User: The target is a helix-turn-helix transcriptional regulator from Bacilli.

Target sequence: MNKVLGYRKMLGITQQEMAQKLNIGIVAYRNKERGLNQFKEKEMIDILKIYTNKIPNLTLNDIFLDRNSHE

Starting nanobody, numbered sequentially: EVQLVESGGGLVKPGGSLRLSCAASGFTISDYIMAWFRQAPGKEREFVSAILDDDRTLYADSVKGRFTISRDNAKNSLYLQMNSLRAEDTAVYYCAALIPRRSGYYNLYWGQGTLVTVSS

Co-folded model of the target and the binder:
């Protein structure tokens, strides 16, 4: 489980805006955000860039890792 | 029923300090990501600081070194210590909580805001 949806809502970004920024269809974005499909590596990097523009020092693990390395 | 109530705003001179508080009810503050955002007149709400669910803290570049986020689990409250205040810190400050509902879904809660005015 990832926090893509949570940070997106916190920053006030719509799903349509995210889909446009990632250059994918809105249905494809929604399926990935819901966890039905996985984000591609490029998409994850692009999401990190979008989010760190507003929240400096957020990491890929903060967004995409569903547990700490010790669990 | 989740509620967040901010307090501690007020008028302060440049270089001064304020401590904002956010009293939380309906959930245990230590378990979740908590954040402060602010909105100046005529501007979009912007990120100030967050404390993550692993207790790491994040800060906007404009406040780093001057502001400190913390939480007091016994009082179920989030704090923002603001030092070396500047006129550009004038804004309504909002407390936010990111609380999971179910797999992959989150509710985002906001308080009503508390006004900080930094003026000579």
């Amino acid at each position: 489980m990832n926090k893509v949806l949570g940070y997106r809502k916190m920053l006030g970004i719509t799903q349509q805006e995210m889909a446009q920024k990632l250059n994918i269809g809105i249905v494809a974005y929604r399926n990935k955000e819901r966890g039905l499909n996985q984000f591609k590596e490029k998409e994850m990097i692009d999401i990190l860039k979008i989010y760190t523009n507003k929240i400096p020092n957020l990491t890929l693990n903060d967004i995409f890792l569903d547990r700490n390395s010790h669990e | 029923e989740v509620q967040l109530v901010e307090s501690g705003g007020g008028l302060v001179k440049p270089g001064g300090s304020l401590r904002l508080s956010c009293a939380a009810s309906g959930f245990t503050i230590s378990d979740y990501i908590m954040a402060w955002f602010r909105q100046a007149p005529g501007k979009e709400r912007e990120f100030v600081s967050a404390i993550l669910d692993d207790d790491r803290t994040l800060y906007a570049d404009s406040v780093k070194g001057r502001f400190t986020i913390s939480r007091d689990n016994a009082k179920n409250s989030l704090y923002l210590q603001m030092n070396s205040l500047r006129a550009e810190d004038t804004a309504v400050y909002y407390c936010a909580a990111l609380i999971p509902r179910r797999s992959g879904y989150y509710n985002l809660y906001w308080g009503q805001g508390t006004l900080v005015t930094v003026s000579s």

Reply: All structures and binding outcomes here are computed predictions, not measurements.

User: The first mutant combines L52W in CDR2 and G104Q in CDR3. Binder Leu52 grazes target Tyr7 and Asp62, and Gly104 grazes target Met1 and Leu5. Does the pair sacrifice binding strength?

Reply: Yes, predicted strength falls sharply. Trp52 meets target Leu58, and Gln104 brushes target Met1, Arg34 and Leu36. The binder shifts, and its framework residues Phe37 and Phe47 lose contacts, perhaps because of the added bulk.

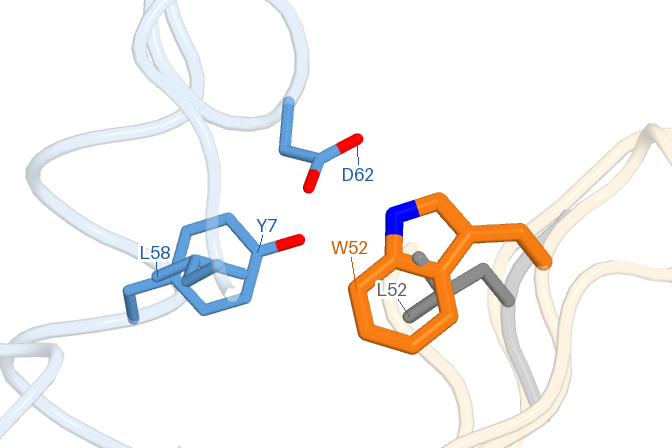
L52W beside target Tyr7, Leu58 and Asp62, with the old side chain gray, the new one orange and target residues blue. Dashes in these pictures mark polar contacts in a single prediction; a bond that most other predictions lack is treated as absent in the text.

User: Binder Asp53, in CDR2, forms a salt bridge with target Lys3. Categorise D53Q with G104Y: affinity-enhancing, affinity-reducing or affinity-neutral.

Reply: Strongly affinity-reducing, as predicted. No reliable binding arrangement emerges. Neutral glutamine cannot keep the salt bridge, though the bulkier residue at 104 may also matter.

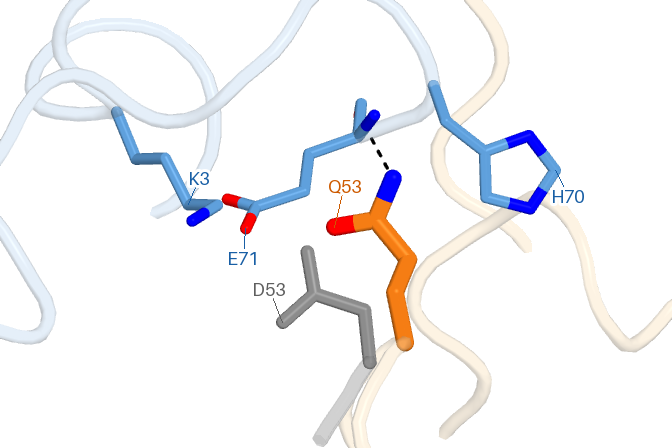
D53Q with target Lys3, His70 and Glu71.

User: Binder Leu98, in CDR3, rests against Gly6 and Met10 on a target helix. Would L98Y disrupt binding?

Reply: Yes, predicted binding is severely disrupted. The binder cannot be placed with confidence. Target Gly6 probably lets the helix approach closely, leaving room for leucine but not an aromatic ring.

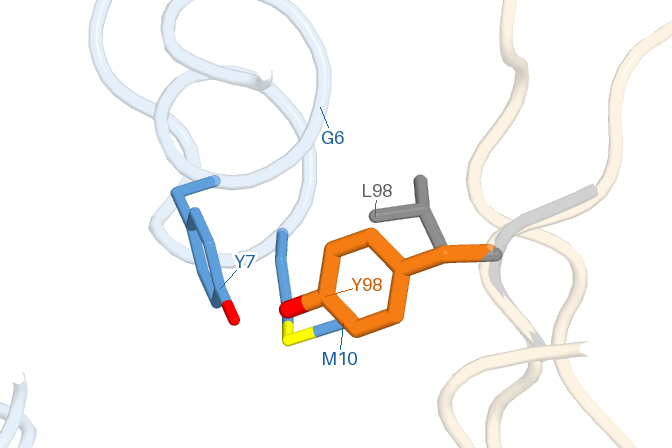
L98Y laid onto the earlier design's pose, with target Gly6, Tyr7 and Met10.

User: Binder Leu58, in CDR2, contacts target Asn57 and Leu58. In CDR3, Arg102 grazes target Met1, while Tyr106 lies against target Lys3, Leu5 and Gly6 and makes a backbone hydrogen bond to Lys9. Do L58N, R102P and Y106W together sacrifice strength?

Reply: Yes, a great deal of predicted strength is lost. With no dependable structure, the loss cannot be traced to any one edit.

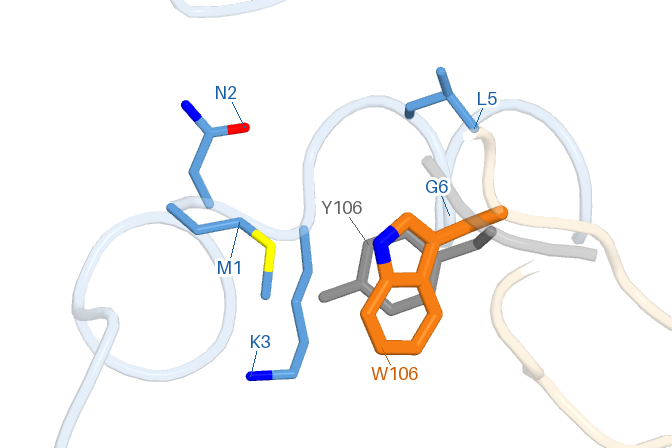
Y106W laid onto the earlier design's pose, with target Met1, Asn2, Lys3, Leu5 and Gly6.

User: Binder Arg56, in CDR2, forms a salt bridge with target Asp62. In CDR3, Tyr105 skims target Leu5 and Arg34, and Leu108 contacts target Lys9 and Met10. Categorise R56Y, Y105L and L108N together.

Reply: Heavily affinity-reducing in the prediction. The bound arrangement is uncertain. Giving up both a charge pair and a hydrophobic contact is a plausible cause.

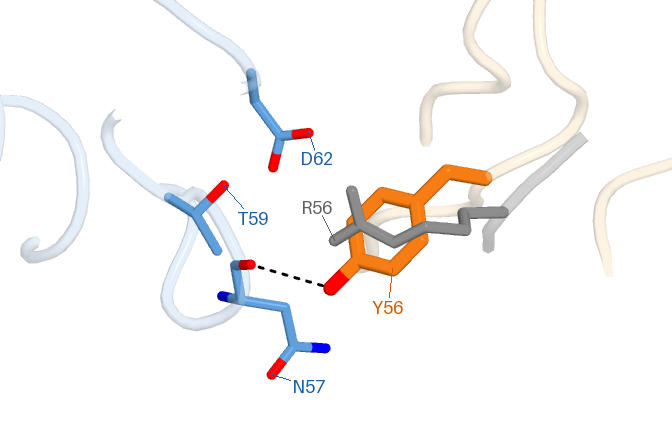
R56Y with target Asn57, Thr59 and Asp62.

User: Binder Ile33, in CDR1, leans on target Lys3. Would I33V, with Y105E at the lightly engaged Tyr105, disrupt binding?

Reply: No, predicted binding is enhanced, and both edits enter the best design so far. Val33 lightly touches target Lys3 and Tyr7, while Glu105 has no stable partner. Binder Asp31 gains a backbone hydrogen bond to target Asn68, and Asp54 reaches target Arg67, although Tyr106 lets go of target Leu5, Gly6 and Lys9. This rearrangement may explain the gain, but neither edit can be credited alone.

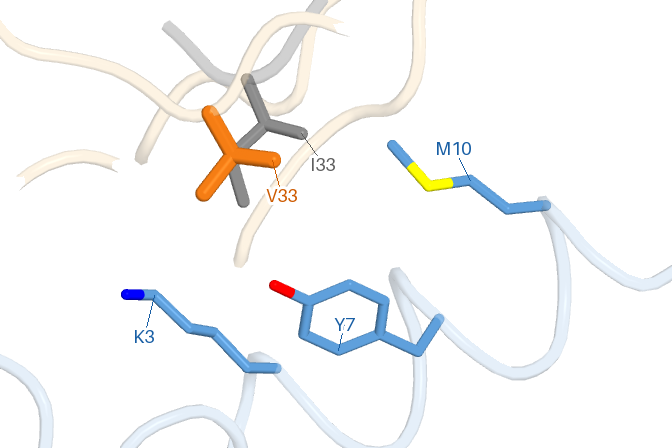
I33V with target Lys3, Tyr7 and Met10.

User: Binder Asp53 now touches target Arg67 as well as pairing with Lys3. Does D53I sacrifice strength?

Reply: Yes, computed strength drops steeply. Ile53 still touches target Arg67, but the Lys3 salt bridge disappears, as do the links from binder Asp31 and Asp54 to target Asn68 and Arg67. This single edit suggests that the negative charge matters, consistent with the D53Q mutant.

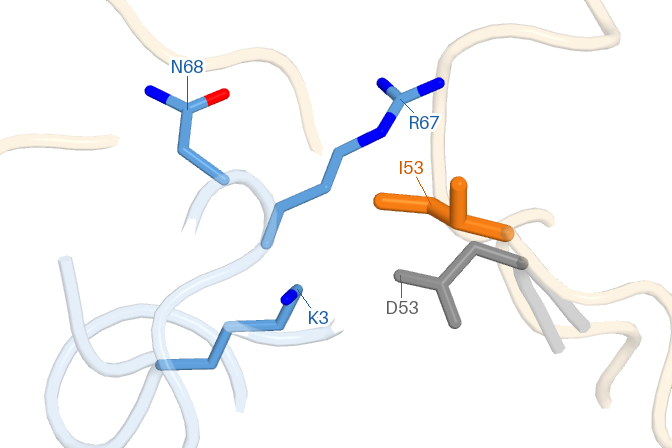
D53I with target Lys3, Arg67 and Asn68.

User: Binder Leu58 still contacts target Asn57 and Leu58, and binder Glu105 has no regular contact. Categorise L58V with E105T.

Reply: About affinity-neutral in the prediction, so neither is kept. Val58 only skims target Ile55, Pro56 and Asn57, and Thr105 grazes target Met1. Binder Leu52 now meets target Leu58, possibly compensating for the shorter valine.

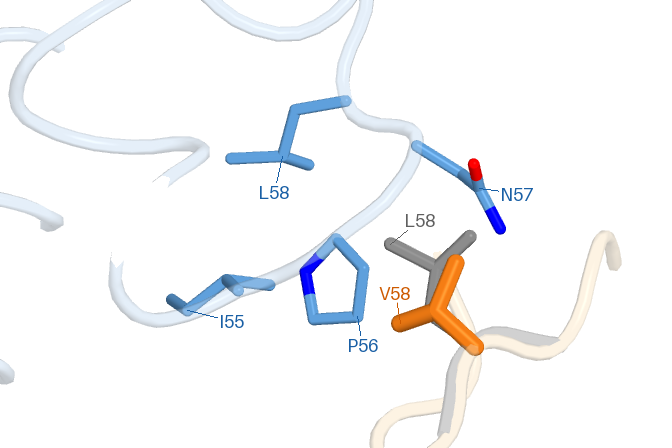
L58V with target Ile55, Pro56, Asn57 and Leu58.

User: Binder Asn107, in CDR3, makes no lasting contact with the target. Would N107R disrupt binding?

Reply: No, it enhances modelled binding and joins the best design so far. Arg107 has no lasting contact either. Binder Leu98 picks up target Lys3, but the contacts do not clearly explain the gain.

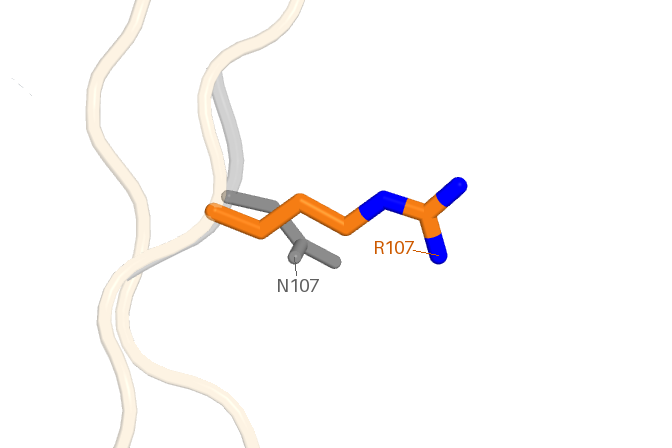
N107R, with no target residue close enough to be drawn.

User: Binder Pro100, in CDR3, brushes target Asn68. Does P100E sacrifice strength?

Reply: Yes, predicted strength is sacrificed. Glu100 sits near target Asp66, so repulsion between like charges is a likely reason. Losing proline's rigidity could also contribute.

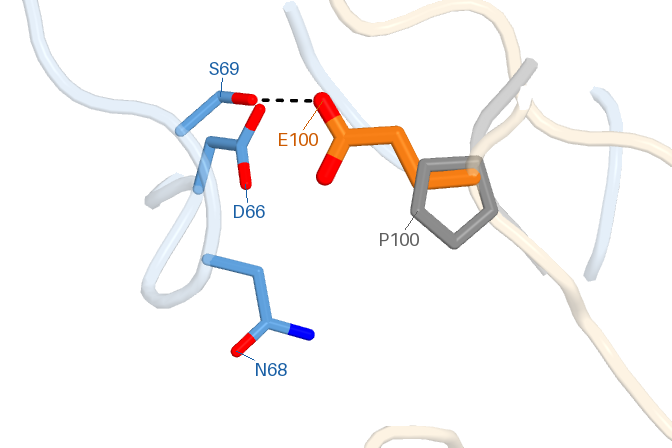
P100E with target Asp66, Asn68 and Ser69.

User: Binder Val33 now rests on target Lys3, and binder Leu58 on target Asn57 and Leu58. Binder Tyr106 covers target Met1, Asn2 and Lys3 and hydrogen-bonds to Asp66. Categorise V33P, L58Y and Y106W together.

Reply: Expected to be sharply affinity-reducing. No trustworthy complex is found. Three contact residues change shape at once, so their effects cannot be separated.

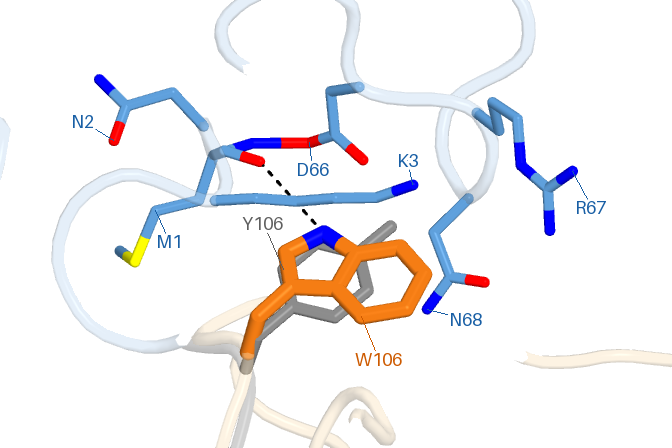
Y106W with target Met1, Asn2, Lys3, Asp66, Arg67 and Asn68.

User: In CDR3, binder Ile99 and Arg101 lack stable target contacts, and Pro100 brushes target Asn68. Would I99V, P100E and R101L together disrupt binding?

Reply: No, predicted binding improves, and all three enter the best design so far. Val99 and Leu101 also lack stable contacts, and Glu100 again lies near target Asp66. Binder Leu98 gains target Tyr7, while Asp54 loses its packing against target Arg67. Since P100E alone is unfavorable, the neighboring edits presumably offset it, perhaps by reshaping the loop.

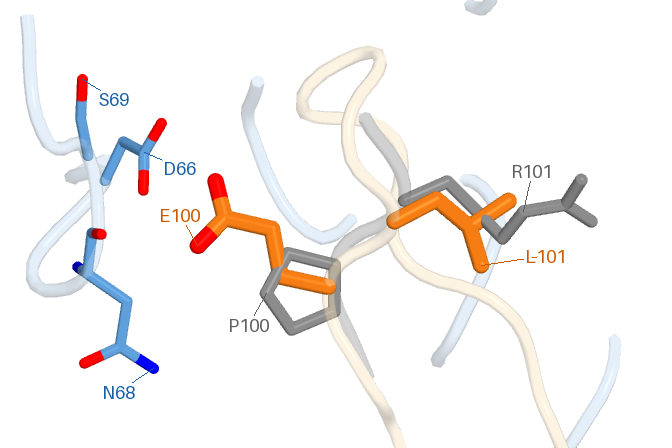
P100E and R101L with target Asp66, Asn68 and Ser69.

User: Binder Tyr106 now contacts target Met1 and Lys3 and hydrogen-bonds to Asp66. Does Y106W alone sacrifice strength?

Reply: Yes, modelled strength declines. Trp106 keeps target Met1 and Lys3 and hydrogen-bonds to the Met1 backbone, but the bond to Asp66 is gone. The tyrosine hydroxyl seems better suited to this spot.

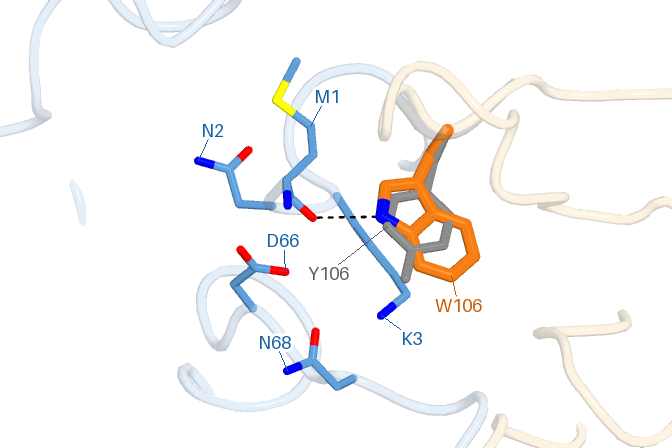
Y106W with target Met1, Asn2, Lys3, Asp66 and Asn68.

User: Binder Leu58 sits against target Asn57 and Leu58, and binder Leu98 against target Gly6, Tyr7 and Met10. Categorise L58A with L98F.

Reply: Strongly affinity-reducing, by prediction. The binder finds no convincing placement. Phenylalanine may crowd the helix as tyrosine seems to, though alanine at 58 also removes hydrophobic surface.

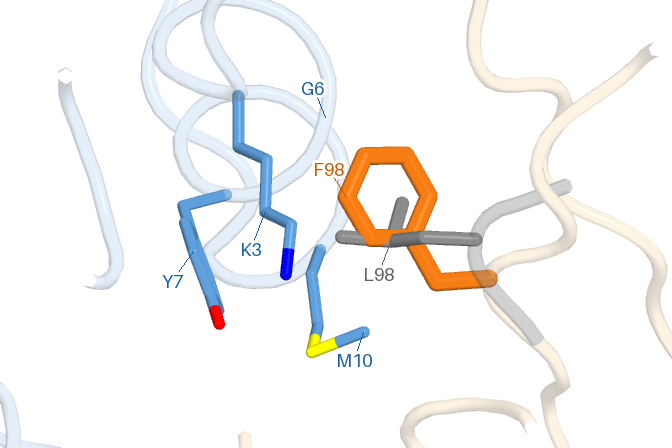
L98F with target Lys3, Gly6, Tyr7 and Met10.

User: Binder Leu58 has those same partners, and Glu100 lies near target Asp66. Would L58N with E100P disrupt binding?

Reply: Yes, computed binding is badly disrupted. Asn58 hydrogen-bonds to the backbone of target Pro56, Pro100 has no persistent contact, and binder Leu52 meets target Leu58. Trading hydrophobic packing for a polar side chain at 58 is the likelier cause, although proline may no longer suit the edited CDR3.

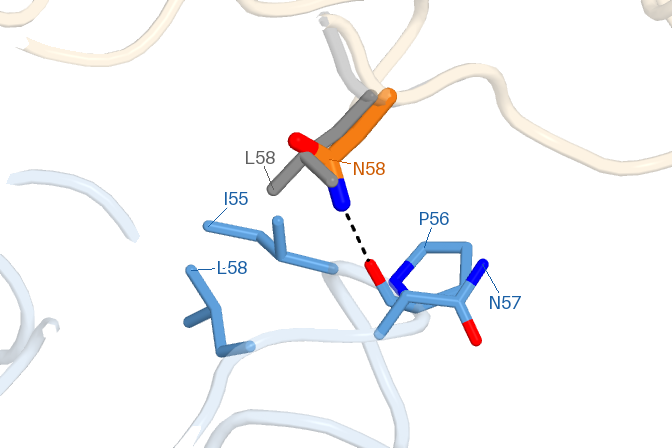
L58N with target Ile55, Pro56, Asn57 and Leu58.

User: Binder Arg56 pairs with target Asp62, while in CDR3 Ala96 grazes target Met10 and Gly104 grazes target Met1. Do R56Y, A96M and G104Y together sacrifice strength?

Reply: Yes, predicted strength falls a long way. There is no reliable complex to inspect. Both mutants containing R56Y fare poorly, which fits a role for the salt bridge, but neither isolates it.

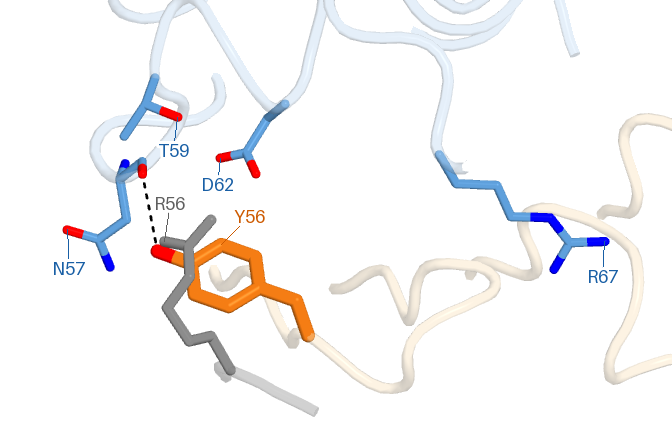
R56Y with target Asn57, Thr59, Asp62 and Arg67.

User: Binder Val33 rests on target Lys3, and Gly104 skims target Met1. Categorise V33A with G104L.

Reply: Markedly affinity-reducing in the prediction. Ala33 loses target Lys3 and only brushes Tyr7, Leu104 merely skims target Met1, and binder framework Trp110 loses target Met10. Alanine may be too small, or the loop may need glycine's flexibility at 104.

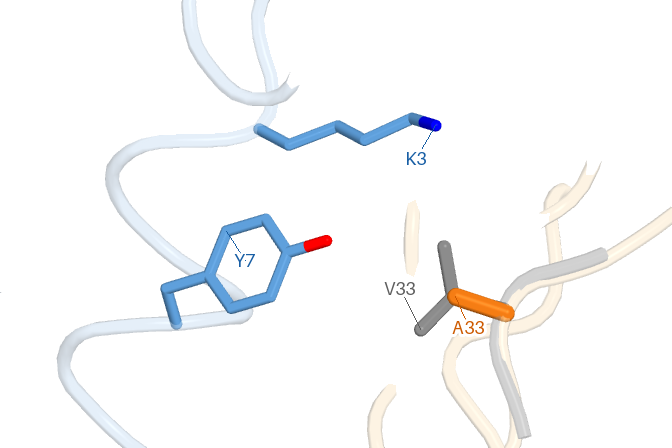
V33A with target Lys3 and Tyr7.

User: Which design is best overall?

Reply: The one carrying I33V, I99V, P100E, R101L, Y105E and N107R. Its predicted binding is far better than that of the starting nanobody, and its interface is modelled with confidence.

Final sequence: EVQLVESGGGLVKPGGSLRLSCAASGFTISDYVMAWFRQAPGKEREFVSAILDDDRTLYADSVKGRFTISRDNAKNSLYLQMNSLRAEDTAVYYCAALVELRSGEYRLYWGQGTLVTVSS

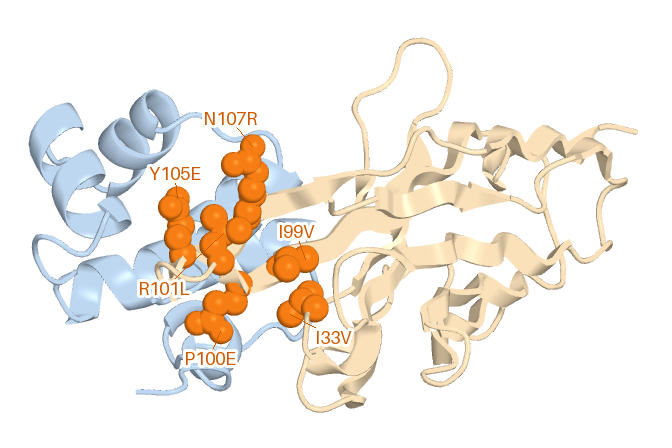
The whole final complex, with the target pale blue, the binder pale orange and side chains that differ from the start as orange spheres.

User: What does this target want from a binder?

Reply: The predictions favor a hydrophobic cradle around target Met10, formed by binder Ala35, Phe37, Leu98, Leu108 and Trp110. Position 98 also faces target Gly6 and Tyr7 and prefers leucine to an aromatic ring. A second patch sets binder Phe47 and Leu58 against the target loop from Ile55 to Leu58. A medium aliphatic side chain seems to suit binder position 58: the valine mutant holds level, while those with asparagine, alanine or tyrosine fall far behind, always alongside other edits.

They also favor complementary charges, with binder Asp53 facing target Lys3 and, on less direct evidence, binder Arg56 facing target Asp62. Binder Val33 and Tyr106 both lie against target Lys3, and the tyrosine adds a hydrogen bond to target Asp66. CDR3 residues without stable contacts matter too, as Arg107 shows.

The changes to avoid are removing the charge at binder position 53, placing an aromatic ring at 98 and using tryptophan at 106. Replacing Gly104 looks risky, since every mutant doing so fares much worse, though none changes it alone. Glutamate at 100, close to target Asp66, is disfavored by itself and appears in an improved design only with Val99 and Leu101.